The target is a Streptomyces anti-sigma factor antagonist: MKSFTVTVEQQPGLTLITVAGELDLQTLPAVEDATVVVPLGGKVLHVELSGVPFMDSSGLNLLLRLRRRMRQEAGHLVVSGLQEQPAGLLRLTGTYELLTAADSVGVTSPVGRRSPSRV

The starting binder, a nanobody numbered sequentially along its chain: QVQLVESGGGLVQPGGSLRLSCVASGFTLSRYAVNWFRQAPGKEREFVAGVNSSGTLIYYADSVKGRFTVSRDDAKNTVYLQMNSLKPEDTGVYYCKRQDRITFDSLWGQGTQVTVSS

Predicted starting complex, target first:
Amino acid sequence: MKSFTVTVEQQPGLTLITVAGELDLQTLPAVEDATVVVPLGGKVLHVELSGVPFMDSSGLNLLLRLRRRMRQEAGHLVVSGLQEQPAGLLRLTGTYELLTAADSVGVTSPVGRRSPSRV
Amino acid sequence: QVQLVESGGGLVQPGGSLRLSCVASGFTLSRYAVNWFRQAPGKEREFVAGVNSSGTLIYYADSVKGRFTVSRDDAKNTVYLQMNSLKPEDTGVYYCKRQDRITFDSLWGQGTQVTVSS
Repeated sequence: MKSFTVTVEQQPGLTLITVAGELDLQTLPAVEDATVVVPLGGKVLHVELSGVPFMDSSGLNLLLRLRRRMRQEAGHLVVSGLQEQPAGLLRLTGTYELLTAADSVGVTSPVGRRSPSRV
Repeated sequence: QVQLVESGGGLVQPGGSLRLSCVASGFTLSRYAVNWFRQAPGKEREFVAGVNSSGTLIYYADSVKGRFTVSRDDAKNTVYLQMNSLKPEDTGVYYCKRQDRITFDSLWGQGTQVTVSS
């Protein structure tokens, strides 16, 4: 809990949200707040998770809600830096390819994405 | 009834200051991020500043950085926009918006006019 951080960086056409720490029901609100503090429409939302060693189903549900929101707002969600446990959750639930496809399909692609299979 | 009401707008000379208020009624503002937008005649509504529910994330549009300050007073159910060093290009109707962090639904205020003119 204490070791949980979220940062937001705005660039032309891109919002980068970097998360570090365990992503679960108690820490989720900090990430949710970051997604509403700036406008996201018509842009790429990049959620960088290389600092996230653990994610539960609430974290997964957030990523799915963000993907839906970005699609509805004519943007794209990019997820990167999945560690072994978060990637395992995505594979168990059948959402890995849905959440890691960023115009180029690949479960192990190095293009701006970390795959748990690098494990 | 659930609403946001902006106030504090007016006519001011270049270089002047105004403080806008966004007061919530019918709900508790402390659970929501609040954004400020502005709209000049004939232009699209543009983002000005945002603050998250805890007040720990604050962002400004490049055009207002260093001149505007957003703050919240959750005991008063209010968010403020302090506008200093105002320029004619800051002229417009200023809106506050609450966005639900879970559903992403938005609630907008009615707006308050700010006019910066010599």

All structures and changes in binding described here came from prediction, not from measurement.

## Mutant 1

G50A + L57Y, both in the binder's CDR2, made predicted affinity much lower than that of the starting design, the first incumbent. G50 had only grazed target V37, while L57 had rested against target A34. The mutant could not be placed reliably on the target. Both mutations added bulk, so crowding was plausible, but either could have been responsible.

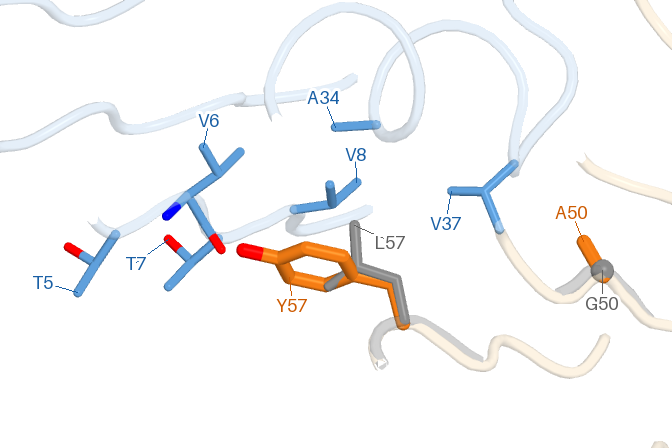
G50A + L57Y laid onto the earlier design's pose near target V6, V8, A34 and V37, with old side chains gray, new ones orange and target residues blue. Here and below, any dashes link polar atoms that lie close in one sampled model; the text goes by what most predictions agree on, which may be fewer bonds.

## Mutant 2

Y59I + Q99I was predicted to stabilize the complex and became the incumbent. In CDR2, I59 kept the tyrosine's packing against target V8, V37 and V38 but gave up its hydrogen bond to the V8 backbone. In CDR3, I99 met target V36, as glutamine had. Binder L57 gained target V37, while binder F104 lost target R65 and L66. Aliphatic side chains probably suited these valines, though the gain belonged to the pair.

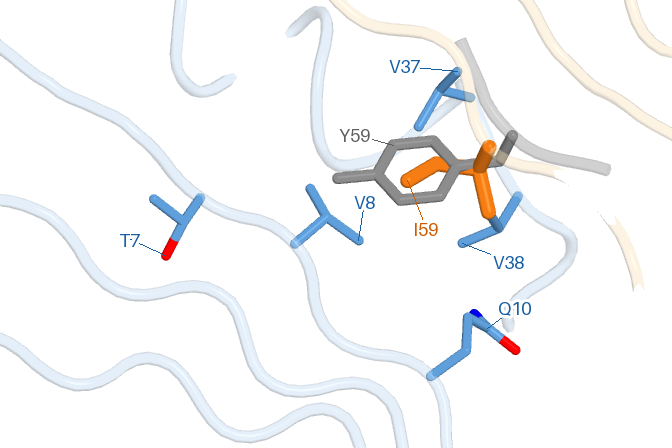
Y59I with target V8, Q10, V37 and V38.

## Mutant 3

With A33M + F104T, predicted affinity was far lower. The binder's A33, in CDR1, and F104, in CDR3, had both touched target V36, and F104 had also reached target R69. No dependable binding mode emerged. Methionine may have overfilled a tight space, or threonine may have offered too little nonpolar surface.

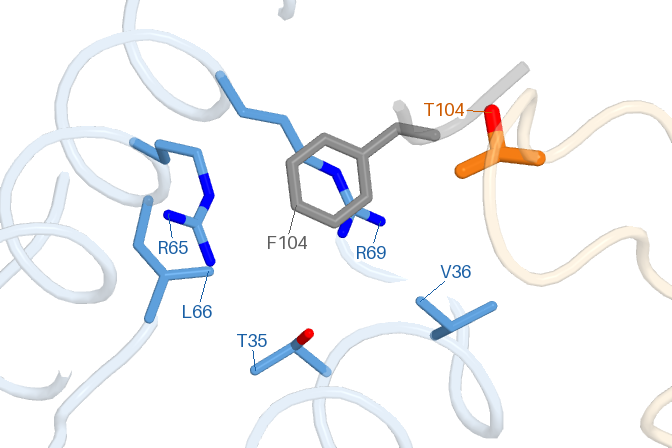
F104T with target V36, R65, L66 and R69.

## Mutant 4

F104L alone gave higher predicted affinity and was carried forward. The binder's leucine stayed against target R69 but lost the phenylalanine's contact with target V36, and binder I59 picked up target Q10. An arginine's stem is nonpolar, and a smaller hydrophobic partner may have fitted it more comfortably, although the contacts did not fully explain the gain.

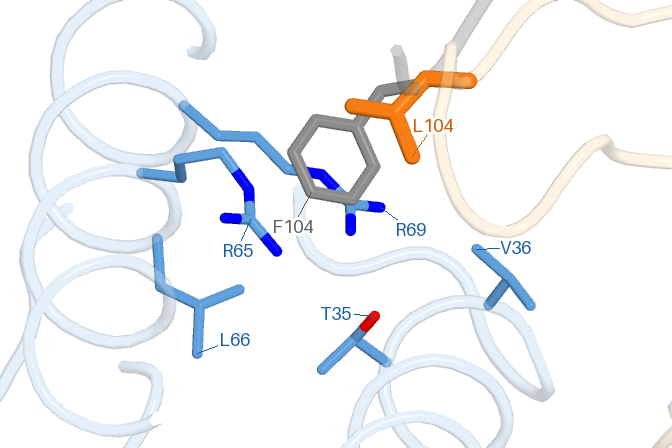
F104L with target V36, R65, L66 and R69.

## Mutant 5

L57M + I59V was predicted to stabilize the complex further, making this mutant the incumbent. Binder L57 had touched target V8 and A34, whereas M57 spanned V6 on a target strand, D33 and A34 on a helix, and V37 in a loop. The shorter V59 kept target V8 and V38 but released Q10 and V37. The hydrogen bond to target D33 passed from binder S53 to N52. Flexible methionine beside a compact valine may have followed this uneven surface more closely.

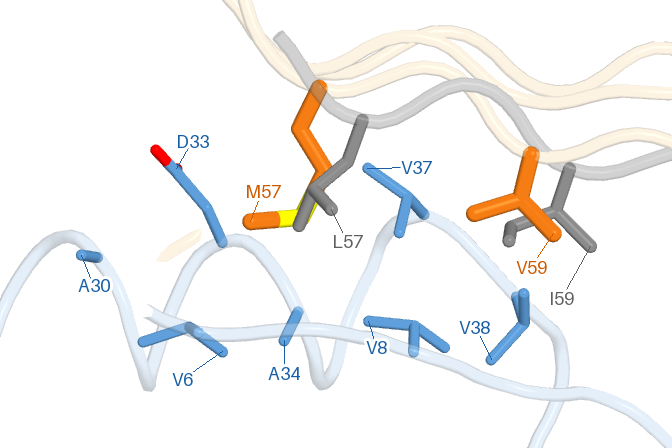
L57M + I59V with target V6, V8, D33, A34, V37 and V38.

## Mutant 6

V51T + R101I brought much lower predicted affinity. In CDR3, binder R101 had lain along target P29, E32 and D33, forming a salt bridge with E32. Isoleucine touched target V36 instead, and binder M57 lost target D33. Position 51 only brushed target V37 before and after. Removing a positive charge from an acidic patch was the likelier cause, and new contacts from binder N35 and V59 to target V37 evidently did not compensate.

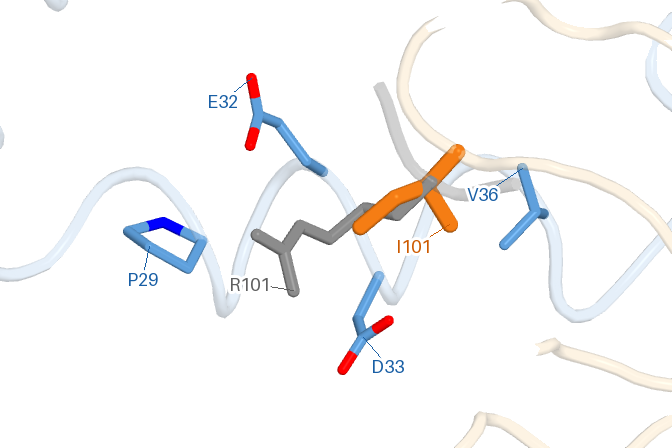
R101I with target P29, E32, D33 and V36.

## Mutant 7

N52F was predicted to destabilize the complex severely. The binder's asparagine, in CDR2, had packed against target D33 and hydrogen-bonded to it. With phenylalanine there, the pose became uncertain. This single mutation accounted for the loss, perhaps because a large nonpolar ring had no room beside the carboxylate.

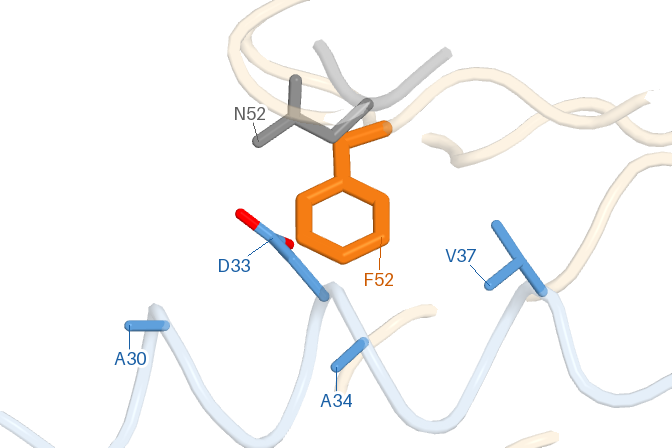
N52F with target A30, D33, A34 and V37.

## Mutant 8

Predicted affinity was far lower with G50Y. Binder G50 had made only faint contact with target V37, and the tyrosine mutant had no well-defined position on the target. A glycine with little contact need not mark an empty pocket. Here, the lack of a side chain may have been what let the target approach.

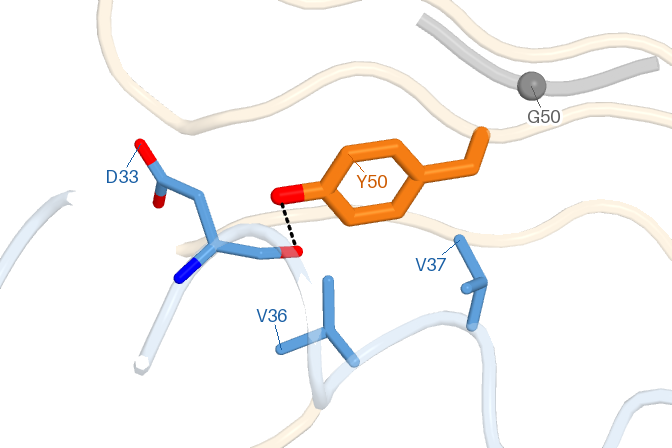
G50Y with target D33, V36 and V37.

## Mutant 9

G50E + R101K was predicted to destabilize the complex greatly. No trustworthy pose remained to show whether the binder's lysine could inherit the arginine's salt bridge with target E32. Glutamate put bulk and charge near nonpolar target V37, at a position where additions had already fared badly. That alone might have sufficed, so this mutant said little about lysine.

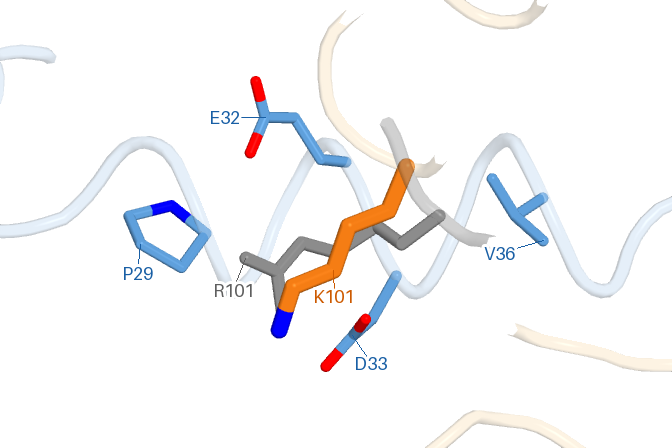
R101K with target P29, E32, D33 and V36.

## Mutant 10

N52S + D100S left predicted affinity about the same, and the incumbent stayed. Binder S52 still touched target D33, though without the hydrogen bond, and position 100 in CDR3 remained at the fringe of target V36. Binder F47 gained target Q10, and R101 gained target V36. The hydrogen bond therefore looked dispensable, suggesting that phenylalanine's trouble at 52 had been its size.

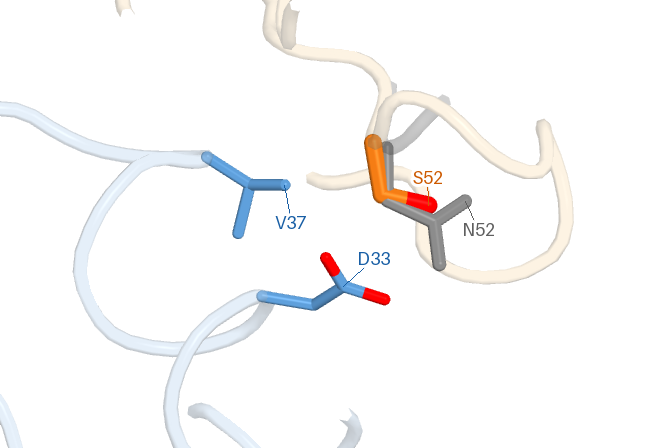
N52S with target D33 and V37.

## Mutant 11

For A33E + V51M, predicted affinity was much lower. Binder A33 had sat against target V36, with V51 only skimming target V37, and the mutant could not be docked with any certainty. Glutamate would have brought negative charge near target E32 and D33. Alternatively, both it and the earlier methionine at 33 may simply have been too long. A contribution from V51M could not be excluded.

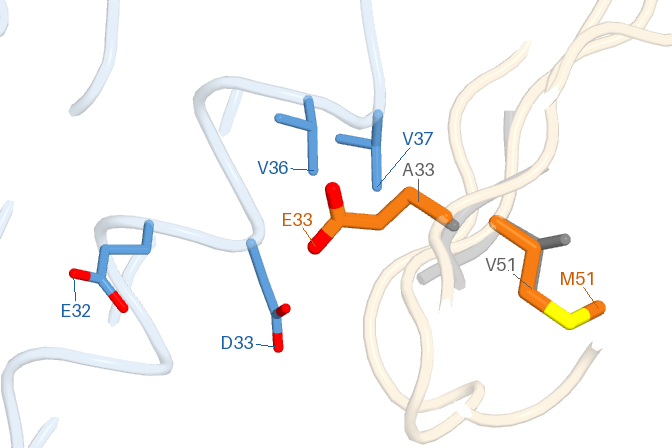
A33E + V51M laid onto the earlier design's pose near target E32, D33, V36 and V37.

## Mutant 12

M57L + L104F, which restored two starting residues, was predicted to destabilize the complex. Binder L57 held target A34 and V37 but lacked methionine's reach to V6 and D33. F104 kept target R69 and regained V36, while binder R101 shifted from target P29 and D33 toward V36. The result agreed with the earlier preference for leucine at 104, though both mutations may have contributed.

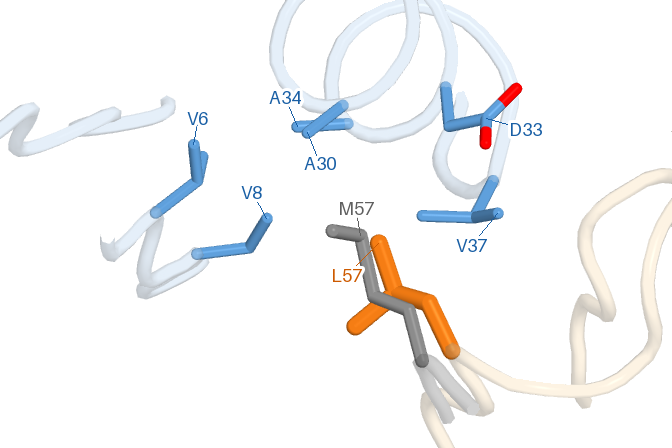
M57L with target V6, V8, D33, A34 and V37.

## Mutant 13

N35R + V51A gave lower predicted affinity. In CDR1, binder N35 had hydrogen-bonded to the backbone of target V36. Arginine kept that bond, added one to the V38 backbone, and lay against target V37, V38 and P39. However, it also brought positive charge close to target R69, and repulsion may have outweighed the extra contacts. A51 stayed marginal to target V37, but could have loosened the nanobody's own core.

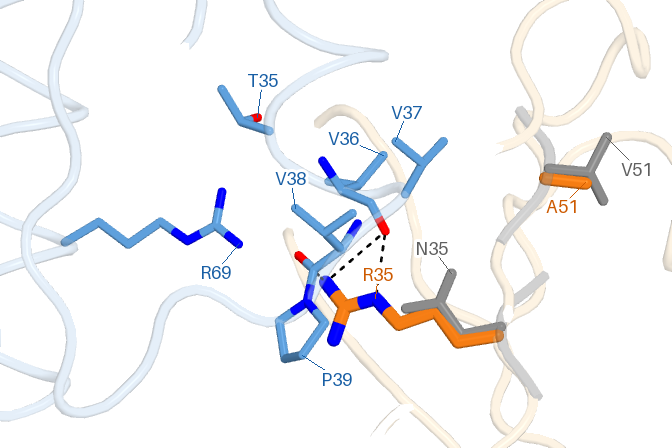
N35R + V51A with target V36, V37, V38, P39 and R69.

## Mutant 14

N52V + D100N was predicted to leave the complex about as stable as before and was not kept. Binder V52 touched target D33 and V37 without a hydrogen bond, while N100, like the aspartate, hardly met target V36. Binder N35 and V59 gained contacts with target V37, and M57 lost target D33. Position 52 thus seemed to accept compact side chains, polar or not.

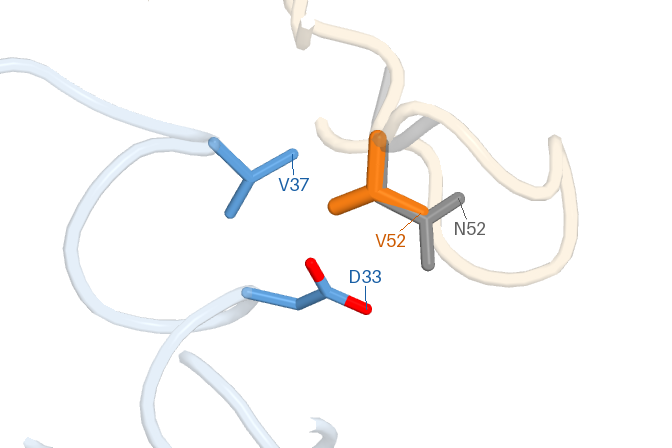
N52V with target D33 and V37.

## Mutant 15

R101L + I102L sent predicted affinity far lower. Binder L101 touched target E32 and V36 but could form no salt bridge, and it lost P29 and D33. At neighboring 102, a slight contact with target E32 gave way to nothing persistent. Binder M57 again lost target D33, and N35 bonded to the target V37 backbone. As with isoleucine at 101, the missing charge was the probable cause, though arginine was never replaced alone.

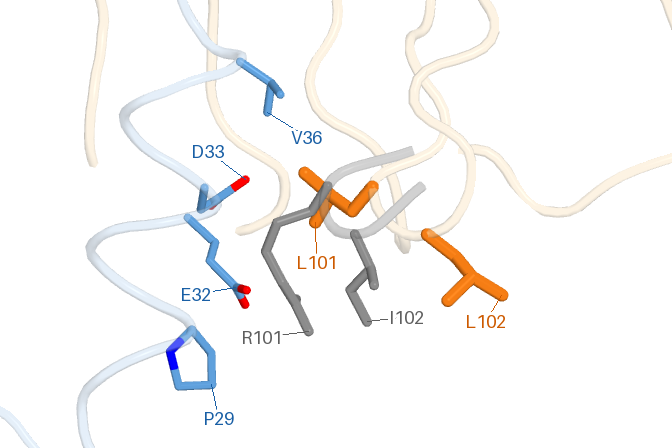
R101L + I102L with target P29, E32, D33 and V36.

## Mutant 16

With N52S + M57L, predicted affinity was essentially unchanged, so the incumbent remained. Binder S52 rested on target D33, and S53 took over the hydrogen bond. L57 exchanged target V6 and D33 for V8 while keeping A34 and V37. Binder V59 gained target V37, and R101 lost target P29. Leucine was therefore workable at 57 in this setting, which pointed to L104F as the likelier cost in mutant 12.

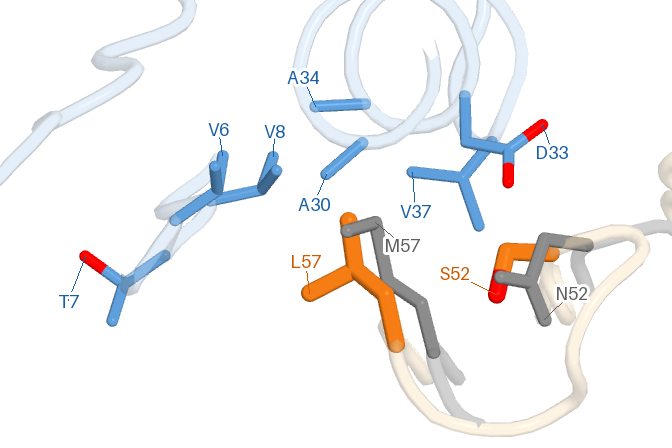
N52S + M57L with target V6, V8, D33, A34 and V37.

## What the predictions favor

The best design overall was mutant 5, which differed from the start by L57M + Y59V + Q99I + F104L. Its predicted affinity was much higher, and its interface was modelled with confidence.

Its sequence: QVQLVESGGGLVQPGGSLRLSCVASGFTLSRYAVNWFRQAPGKEREFVAGVNSSGTMIVYADSVKGRFTVSRDDAKNTVYLQMNSLKPEDTGVYYCKRIDRITLDSLWGQGTQVTVSS

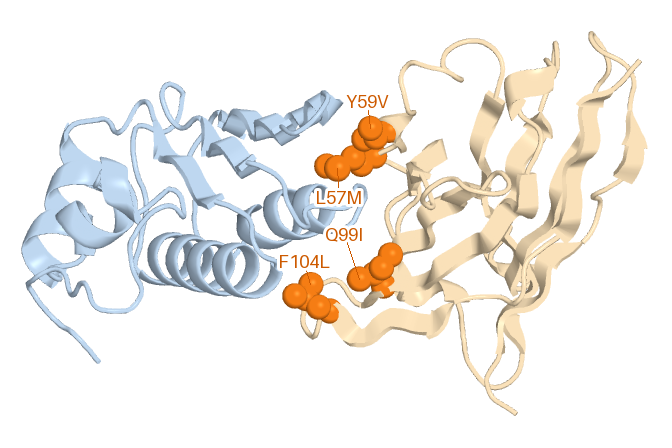
The whole final complex, with the target pale blue, the binder pale orange and side chains that differ from the start as orange spheres.

The predictions favored aliphatic side chains over the target's valine-rich surface: methionine or leucine at binder 57 against target A34 and V37, valine or isoleucine at 59 against target V8 and V38, and isoleucine at 99 against target V36. Leucine was preferred to phenylalanine at 104, beside target R69. Binder framework residues F37 and F47, never varied, covered target P39, with F47 also on V38.

Among polar contacts, the best design kept arginine at binder 101 paired with target E32, and asparagine at 35 bonded to the target V36 backbone. Position 52, facing target D33, appeared to need only a compact side chain, and position 100 tolerated small polar ones.

The clearest things to avoid, according to the predictions, were aromatic rings at binder 50 and 52. Paired mutations also argued, less directly, for keeping G50, A33 and V51, and against a nonpolar residue at 101 or a positive charge at 35, near target R69.